# Mutating a nanobody against GrpE

Our target is GrpE from Micrococcales, a nucleotide exchange factor for the chaperone DnaK. The sequence here may cover only one domain.

Target sequence: MAARSPPSPPSLEDTLGRLGWSSYGAVGDEFDPQIHEALTSQASTEVTVPTVRLVAQPGHRVGDRVVRPARVIVAQPE

Starting nanobody: QVQLQESGGGLVQAGGSLRLSCAASGSFSAMLYVGWYRQAPGKQRELVAHSITGQRPEYADSVKGRFTISRDNAKNTVYLQMNSLKPEDTAVYYCNAILRLRDGDVGKYWGQGTQVTVSS

Modelled complex:
């Protein structure tokens, strides 16, 4: 005899996704001041363009509209 | 709510050593970035050393091999061990941190500074 749990209700994230809401920001992304906020930066010989080194907070958007930027630490090329 | 408090500064002769401490207090769950900066009279503030969680520390060229940044996570404290001090190291030293708060927000914080004076 097996008991079945009822399905969980949709999460807030699932509901927002259906409305076009998503989160973004990953280590290795090229830094873009229109969608990222640099909290601090460090010089690096390992990158050729400004690059996200750490994501402190992900960004959020609805469609193409940024609701809040991703807050990041940036590696700057030397 | 969150506070950074530096200590350990003072007067020391050239060639000597000091250890600076930066104690972080408040309702936070992680220190994502910690850094030491310094500012000498008439100069701009400059990076001395910093540490991003999960990465090796990085140092200004002027202090490499002489200074070491470290953390004690149990005490929420960041250290700067300064060896082979030179008069050029004379400055106010500031602790900087980027903290993840317990509510999930992120904040950037500075301490009040601690004076280091190296006499020749």
């Amino acid at each position: 005899m097996a008991a079945r749990s009822p399905p969980s209700p949709p999460s807030l994230e699932d509901t927002l996704g259906r409305l076009g809401w998503s989160s973004y920001g990953a280590v290795g992304d090229e830094f873009d001041p229109q969608i990222h906020e640099a909290l601090t930066s460090q010089a690096s010989t390992e990158v050729t363009v400004p690059t996200v080194r750490l994501v402190a907070q992900p960004g959020h958007r609805v469609g193409d509209r940024v609701v809040r930027p991703a807050r990041v630490i940036v590696a700057q090329p030397e | 709510q969150v506070q950074l408090q530096e200590s350990g500064g003072g007067l020391v002769q050239a060639g000597g050593s000091l250890r600076l401490s930066c104690a972080a207090s408040g309702s936070f769950s992680a220190m994502l970035y910690v850094g030491w900066y310094r500012q000498a009279p008439g100069k701009q503030r400059e990076l001395v050393a910093h540490s991003i969680t999960g990465q090796r520390p990085e140092y200004a060229d002027s202090v490499k091999g002489r200074f070491t940044i470290s953390r004690d996570n149990a005490k929420n404290t960041v250290y700067l061990q300064m060896n082979s001090l030179k008069p050029e190291d004379t400055a106010v030293y500031y602790c900087n941190a980027i903290l993840r708060l317990r509510d999930g927000d992120v904040g950037k914080y500075w301490g009040q500074g601690t004076q280091v004076t190296v006499s020749s």

The site lies mostly on strands of the target, with hydrophobic Leu54, Val55, Ala56 and Ile73 among polar Thr40, Gln42 and Gln57 and positively charged Arg53 and Arg71. A loop contributes Leu39. All three of the nanobody's binding loops, CDR1 to CDR3, make contact.

Numbering runs sequentially along each chain, without an antibody scheme. Nothing here is measured in an experiment: every structure and binding effect is a computational prediction. At each step, a script mutates the best design so far, which we call the parent sequence.

## Step 1: G104D

In comparison to the parent sequence, the binder carrying G104D shows essentially no change in predicted affinity. Its Gly104, in CDR3, only grazes the target's Gln57, and aspartate does the same. The new charge finds no partner, and we keep the starting sequence.

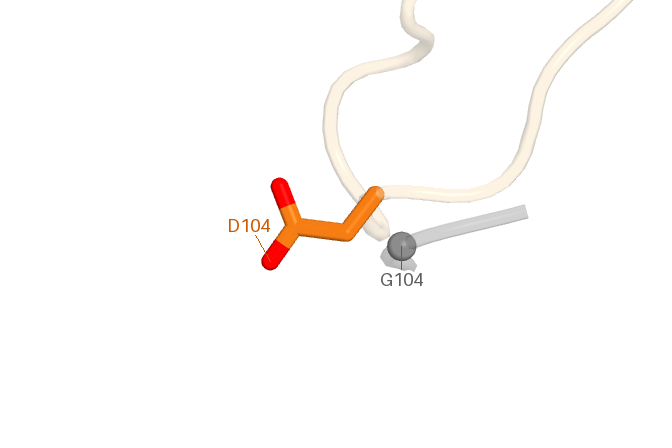
G104D, with no target residue near enough to draw; close-ups show the old side chain in gray, the new in orange and target residues in blue. Each close-up shows one of several predicted models, with close polar atoms joined by dashes; a bond that most other predictions lack is treated as absent in the text.

## Step 2: R100S and D105Y

The predicted effect of R100S and D105Y on binding is detrimental. In CDR3, the binder's Arg100 hydrogen-bonds to the backbone of target Ala56, and its Asp105 to target Gln57. The short serine makes no lasting contact, and tyrosine merely brushes Gln57. Either lost bond could account for the result.

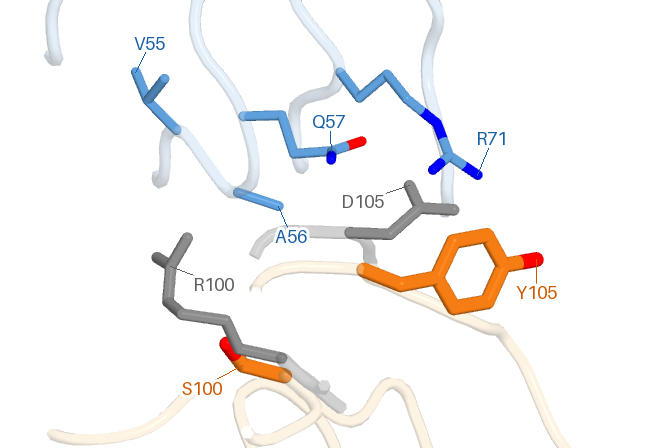
R100S and D105Y with target Val55, Ala56, Gln57 and Arg71.

## Step 3: T53I and G104D

T53I and G104D, when placed in the parent sequence, favorably shift predicted binding. In CDR2, the binder's Thr53 has no stable contact, whereas the more hydrophobic isoleucine just reaches target Leu54. Binder position 104 still only skims target Gln57. Since G104D alone is neutral, T53I appears to make the difference, although so light a touch explains little. Both mutations are carried forward.

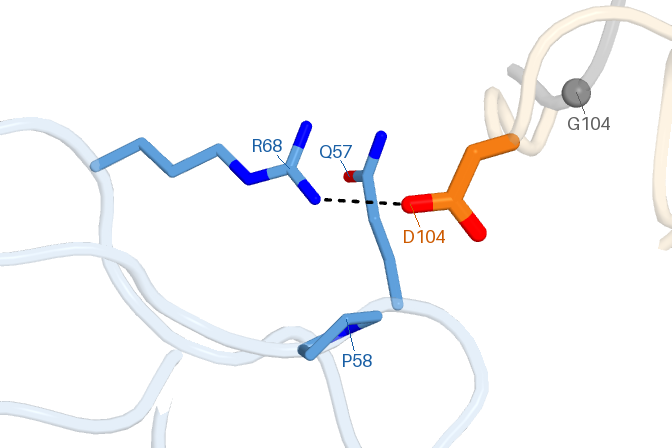
G104D with target Gln57, Pro58 and Arg68.

## Step 4: I98V and K108R

Compared with the parent sequence, the binder carrying I98V and K108R shows a predicted loss of affinity. Its Ile98, in CDR3, rests against target Leu39, Thr40 and Ile73; valine, one carbon smaller, reaches only Leu39. Arginine preserves the hydrogen bond from binder Lys108 to that leucine's backbone. The reduced packing is the likelier cause, though the two mutations are not separated.

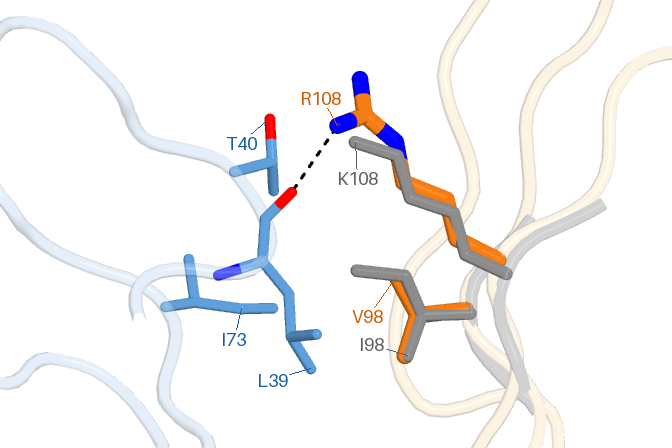
I98V and K108R with target Leu39, Thr40 and Ile73.

## Step 5: L32I and V106T

The effect of L32I and V106T on modelled binding is unfavorable. In CDR1, isoleucine keeps Leu32's contacts with target Leu54 and Ala56. In CDR3, Val106 lies against target Ala56, Gln57 and Arg71. Threonine retains the Ala56 contact and a backbone hydrogen bond to Arg71, but trades packing against Gln57 and Arg71 for side-chain hydrogen bonds. Binder Ile52 also leaves target Leu54. The polar gains may not repay the lost packing.

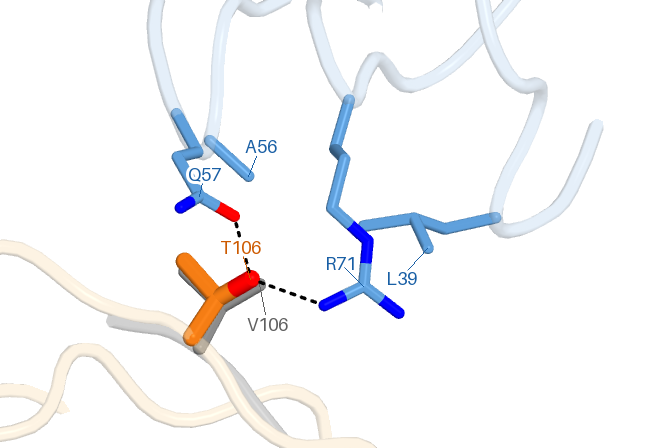
V106T with target Leu39, Ala56, Gln57 and Arg71.

## Step 6: V34A and D104G

Placed in the parent sequence, V34A and D104G leave predicted binding about where it was. Neither valine nor alanine at binder position 34, in CDR1, holds a target contact, and glycine grazes target Gln57 just as aspartate does. Binder Ile52 loses its contact with target Leu54, at no evident net cost. We keep neither mutation.

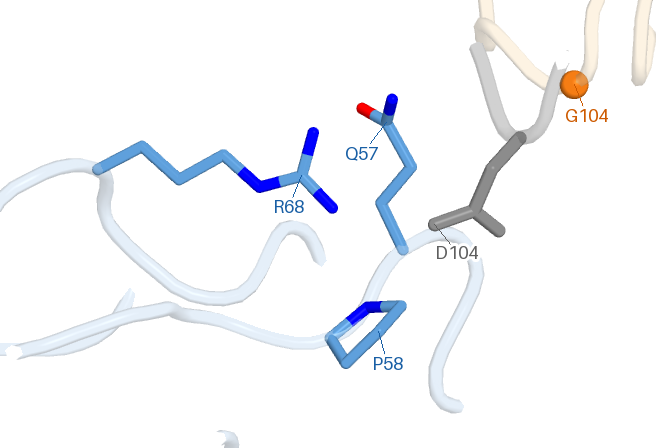
D104G with target Gln57, Pro58 and Arg68.

## Step 7: I98F

Relative to the parent sequence, the binder carrying I98F loses predicted affinity. Phenylalanine meets the same target residues as isoleucine, Leu39, Thr40 and Ile73, so the contacts alone do not explain this. Perhaps a broad, flat ring fits them less well than a compact, branched chain.

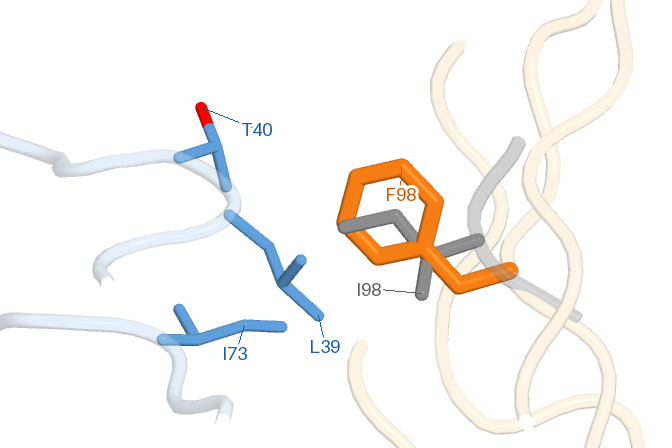
I98F with target Leu39, Thr40 and Ile73.

## Step 8: I98M

The predicted effect of I98M on binding is strongly detrimental. Methionine is hydrophobic and close to isoleucine in size, but it is unbranched and flexible. The binder can no longer be placed reliably, so we have no new contacts to read. Taken with valine and phenylalanine, this suggests that the patch of target Leu39, Thr40 and Ile73 is sensitive to shape.

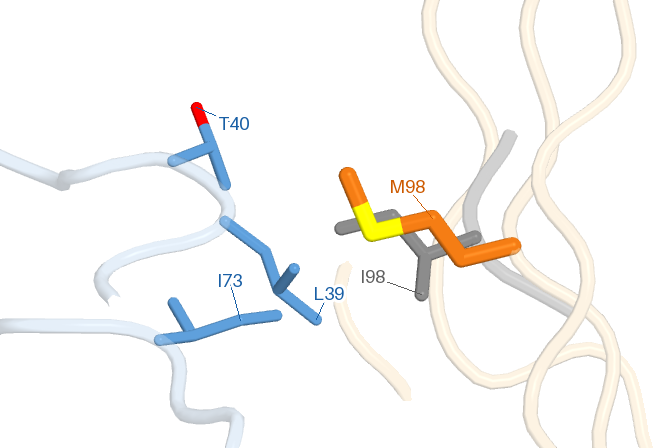
I98M with target Leu39, Thr40 and Ile73.

## Step 9: Y33F and Q55E

Y33F and Q55E, introduced into the parent sequence, shift predicted binding favorably. In CDR1, phenylalanine lacks Tyr33's hydroxyl, keeps its contacts with target Thr40 and Ile73, and adds Gln42. In CDR2, Gln55 lies against target Arg53 and hydrogen-bonds to its backbone; negatively charged glutamate forms a salt bridge with that arginine instead. Binder Ile52 gives up target Ile73. Either mutation could supply the gain, and both go forward.

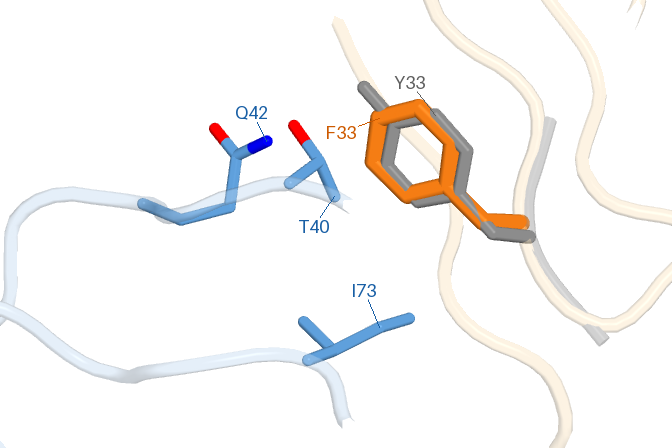
Y33F with target Thr40, Gln42 and Ile73.

## Step 10: E58W and R100M

In comparison to the parent sequence, the binder carrying E58W and R100M shows a large predicted loss of affinity. In this parent, binder Glu58 of CDR2 also forms a salt bridge with target Arg53, while binder Arg100 only brushes target Val55 and Ala56. Both replacements remove a charge, and bulky tryptophan cannot make that bridge. This is a plausible cause, but no dependable complex emerges to confirm it.

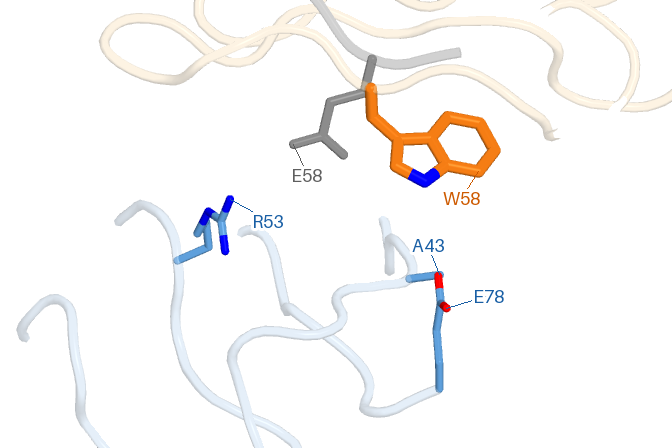
E58W with target Ala43, Arg53 and Glu78.

## Step 11: L32Y and V106D

The effect of L32Y and V106D on computed binding is severely unfavorable. Binder Leu32 and Val106 both sit against target Ala56, with the valine also touching Gln57. The variant's placement is too uncertain to interpret. A large ring and a charge may be poor replacements around this small hydrophobic residue.

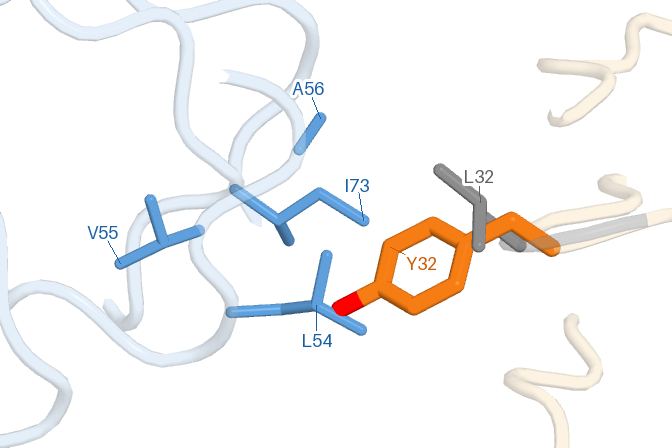
L32Y, with the variant laid onto the earlier design's pose, beside target Leu54, Val55, Ala56 and Ile73.

## Step 12: V106E

V106E, when placed in the parent sequence, shifts predicted binding unfavorably. Glutamate keeps valine's contacts with target Ala56 and Gln57, and adds contact with Leu39, a hydrogen bond to Gln57 and a salt bridge with Arg71.

The rest of the interface rearranges, too. Binder Tyr37 and Glu58 gain hydrogen bonds to target Gln42 and Ser44, respectively, and binder Ile52 regains target Ile73. But binder Leu32 leaves target Ala56, Ile98 leaves target Ile73, and Glu58 loses its bridge to target Arg53. Attractive local bonds can apparently cost more elsewhere than they return.

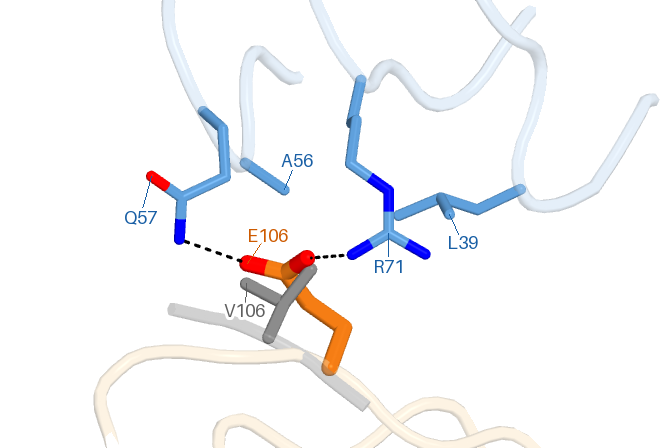
V106E with target Leu39, Ala56, Gln57 and Arg71.

## Step 13: V34A

Compared with the parent sequence, the binder carrying V34A shows a predicted gain in affinity. Its position 34 has no stable target contact before or after, but its framework residue Tyr37 gains a hydrogen bond to target Gln42. The smaller side chain may let the binder settle differently. In step 6, with D104G and an earlier parent, this mutation gives no gain, so context seems to matter. We carry it forward.

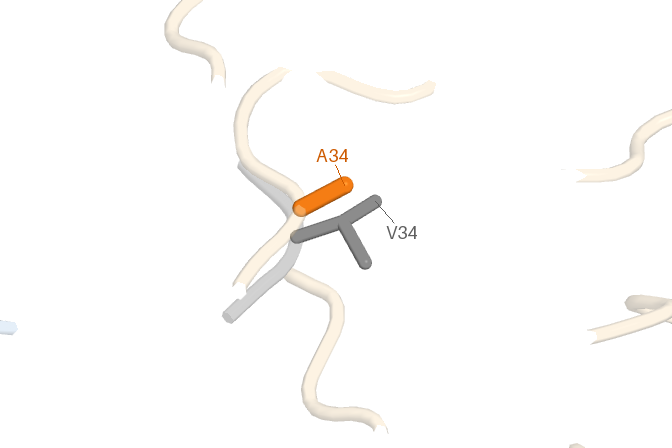
V34A, with no target residue close enough to draw.

## Step 14: F33Y and K108L

The predicted effect of F33Y and K108L on binding is strongly detrimental. Tyrosine stays against target Gln42 and Ile73 and hydrogen-bonds to Gln42, but loses Thr40. Leucine has no side-chain donor to replace Lys108's bond to the backbone of target Leu39.

Binder Ile98 also loses target Thr40, and binder Arg100 loses its bond to the target's Ala56 backbone, present in this parent. New contacts from binder His50 to target Gln42 and from binder Val106 to target Arg71 evidently do not compensate.

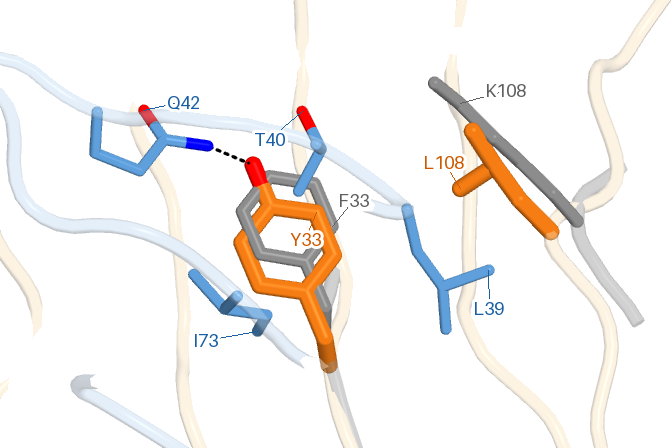
F33Y and K108L with target Leu39, Thr40, Gln42 and Ile73.

## Step 15: I52A and K108L

Placed in the parent sequence, I52A and K108L shift predicted binding sharply for the worse. Binder Ile52, in CDR2, now leans on target Arg53, whereas little alanine only grazes target Leu54. Leucine again forfeits the bond to target Leu39. Binder Val106 gains target Arg71, but binder Phe33 and Ile98 lose target Gln42 and Thr40, respectively. Two large losses sharing K108L cast suspicion on it without isolating it.

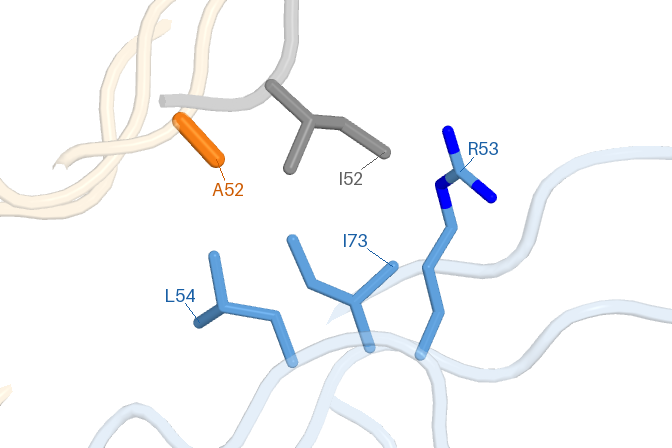
I52A with target Arg53, Leu54 and Ile73.

## Step 16: I52V and E55G

Relative to the parent sequence, the binder carrying I52V and E55G shows a steep drop in predicted affinity. Valine contacts target Gln42 and Leu54 in place of Arg53. Glycine loses Glu55's salt bridge and makes no lasting contact. The target's Arg53 thus loses both a hydrophobic neighbor and a charged partner, and glycine may also loosen CDR2.

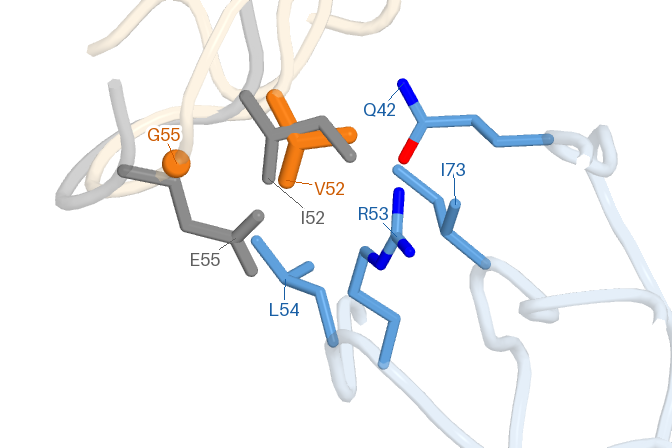
I52V and E55G with target Gln42, Arg53, Leu54 and Ile73.

## Step 17: E58L and K108P

The effect of E58L and K108P on modelled binding is highly unfavorable. Leucine cannot replace Glu58's salt bridge with target Arg53, and proline cannot donate Lys108's hydrogen bond to target Leu39. Proline also constrains the CDR3 backbone. With no trustworthy model of the complex, these explanations remain inferences.

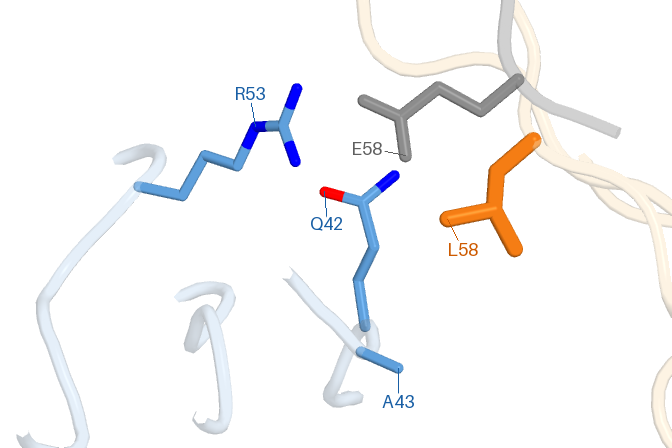
E58L with target Gln42, Ala43 and Arg53.

## Step 18: F33P and I53P

F33P and I53P, introduced into the parent sequence, greatly weaken predicted binding and leave the binding position unresolved. The first removes the ring that covers target Thr40, Gln42 and Ile73; the second replaces a residue that only skims target Leu54. Proline is rigid and lacks a backbone NH, so either could also distort its loop.

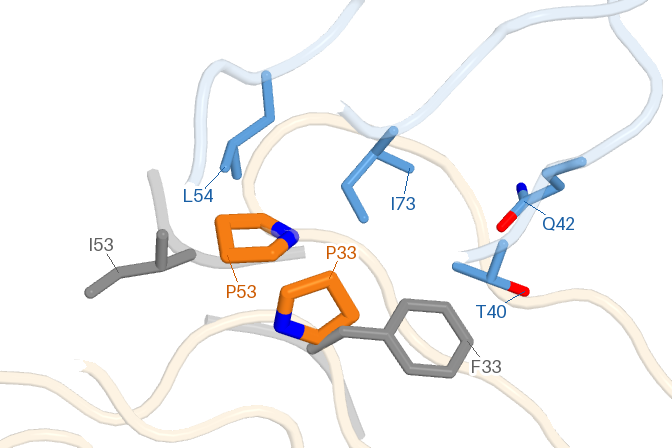
F33P and I53P with target Thr40, Gln42, Leu54 and Ile73.

## Step 19: E58Y and R100I

In comparison to the parent sequence, the binder carrying E58Y and R100I shows a large loss of predicted affinity, with no convincing placement on the target. Tyrosine lacks the charge that pairs Glu58 with target Arg53, and isoleucine cannot supply Arg100's hydrogen bond to the backbone of target Ala56. We cannot tell which matters more.

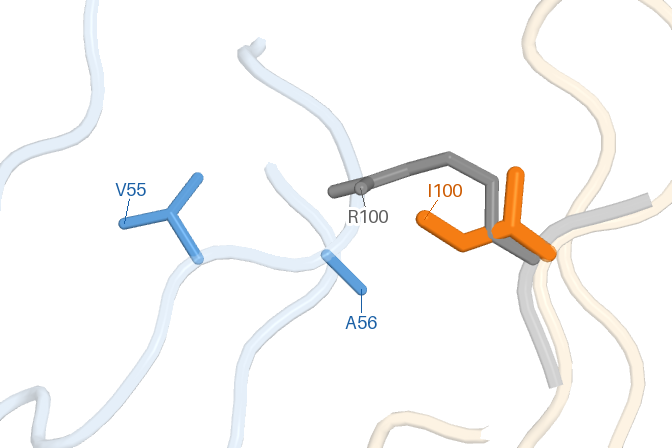
R100I with target Val55 and Ala56.

## The resulting design

The best design comes from step 13 and carries Y33F, V34A, T53I, Q55E and G104D. It is predicted to bind far better than the start, with moderate confidence in the modelled interface.

Final sequence: QVQLQESGGGLVQAGGSLRLSCAASGSFSAMLFAGWYRQAPGKQRELVAHSIIGERPEYADSVKGRFTISRDNAKNTVYLQMNSLKPEDTAVYYCNAILRLRDDDVGKYWGQGTQVTVSS

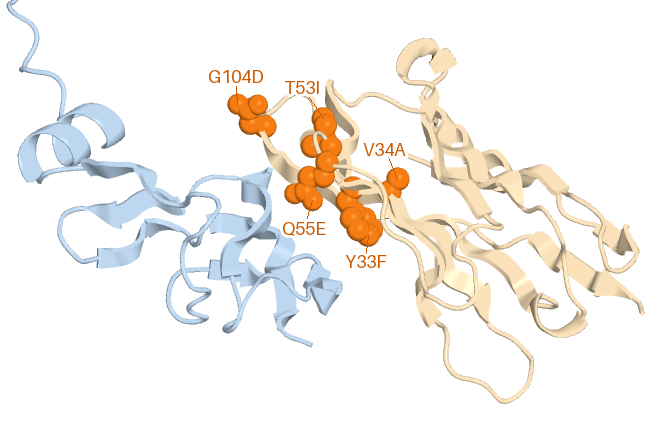
The whole final complex, with the target pale blue, the binder pale orange and side chains that differ from the start as orange spheres.

## What this target wants from a binder

The predictions favor closely fitted hydrophobic side chains at the center. The clearest case is binder Ile98 against target Leu39, Thr40 and Ile73, where smaller, aromatic and unbranched replacements all fare worse. Beside it, binder Phe33 covers target Thr40, Gln42 and Ile73, while binder Leu32 and Val106 meet target Ala56.

Around this center, the favored design supplies polar partners. The target's Arg53 takes salt bridges from binder Glu55 and Glu58, with binder Ile52 alongside, and its Arg71 pairs with binder Asp105. The binder's long hydrogen-bond donors, Arg100 and Lys108, reach the target backbone at Ala56 and Leu39. Target Gln42 gets a hydrogen bond from binder Tyr37 and packing from binder His50. Alanine at binder position 34 and isoleucine at 53 seem to help with little or no direct contact.

The predictions argue against polar or acidic residues at binder position 106, even when they add bonds, and against shrinking binder Ile52, adding prolines at the loop positions tried, or stripping charge from binder positions 55, 58, 100, 105 and 108. Most of these cautions come from paired mutations, so they say more about the overall pattern than about any single residue.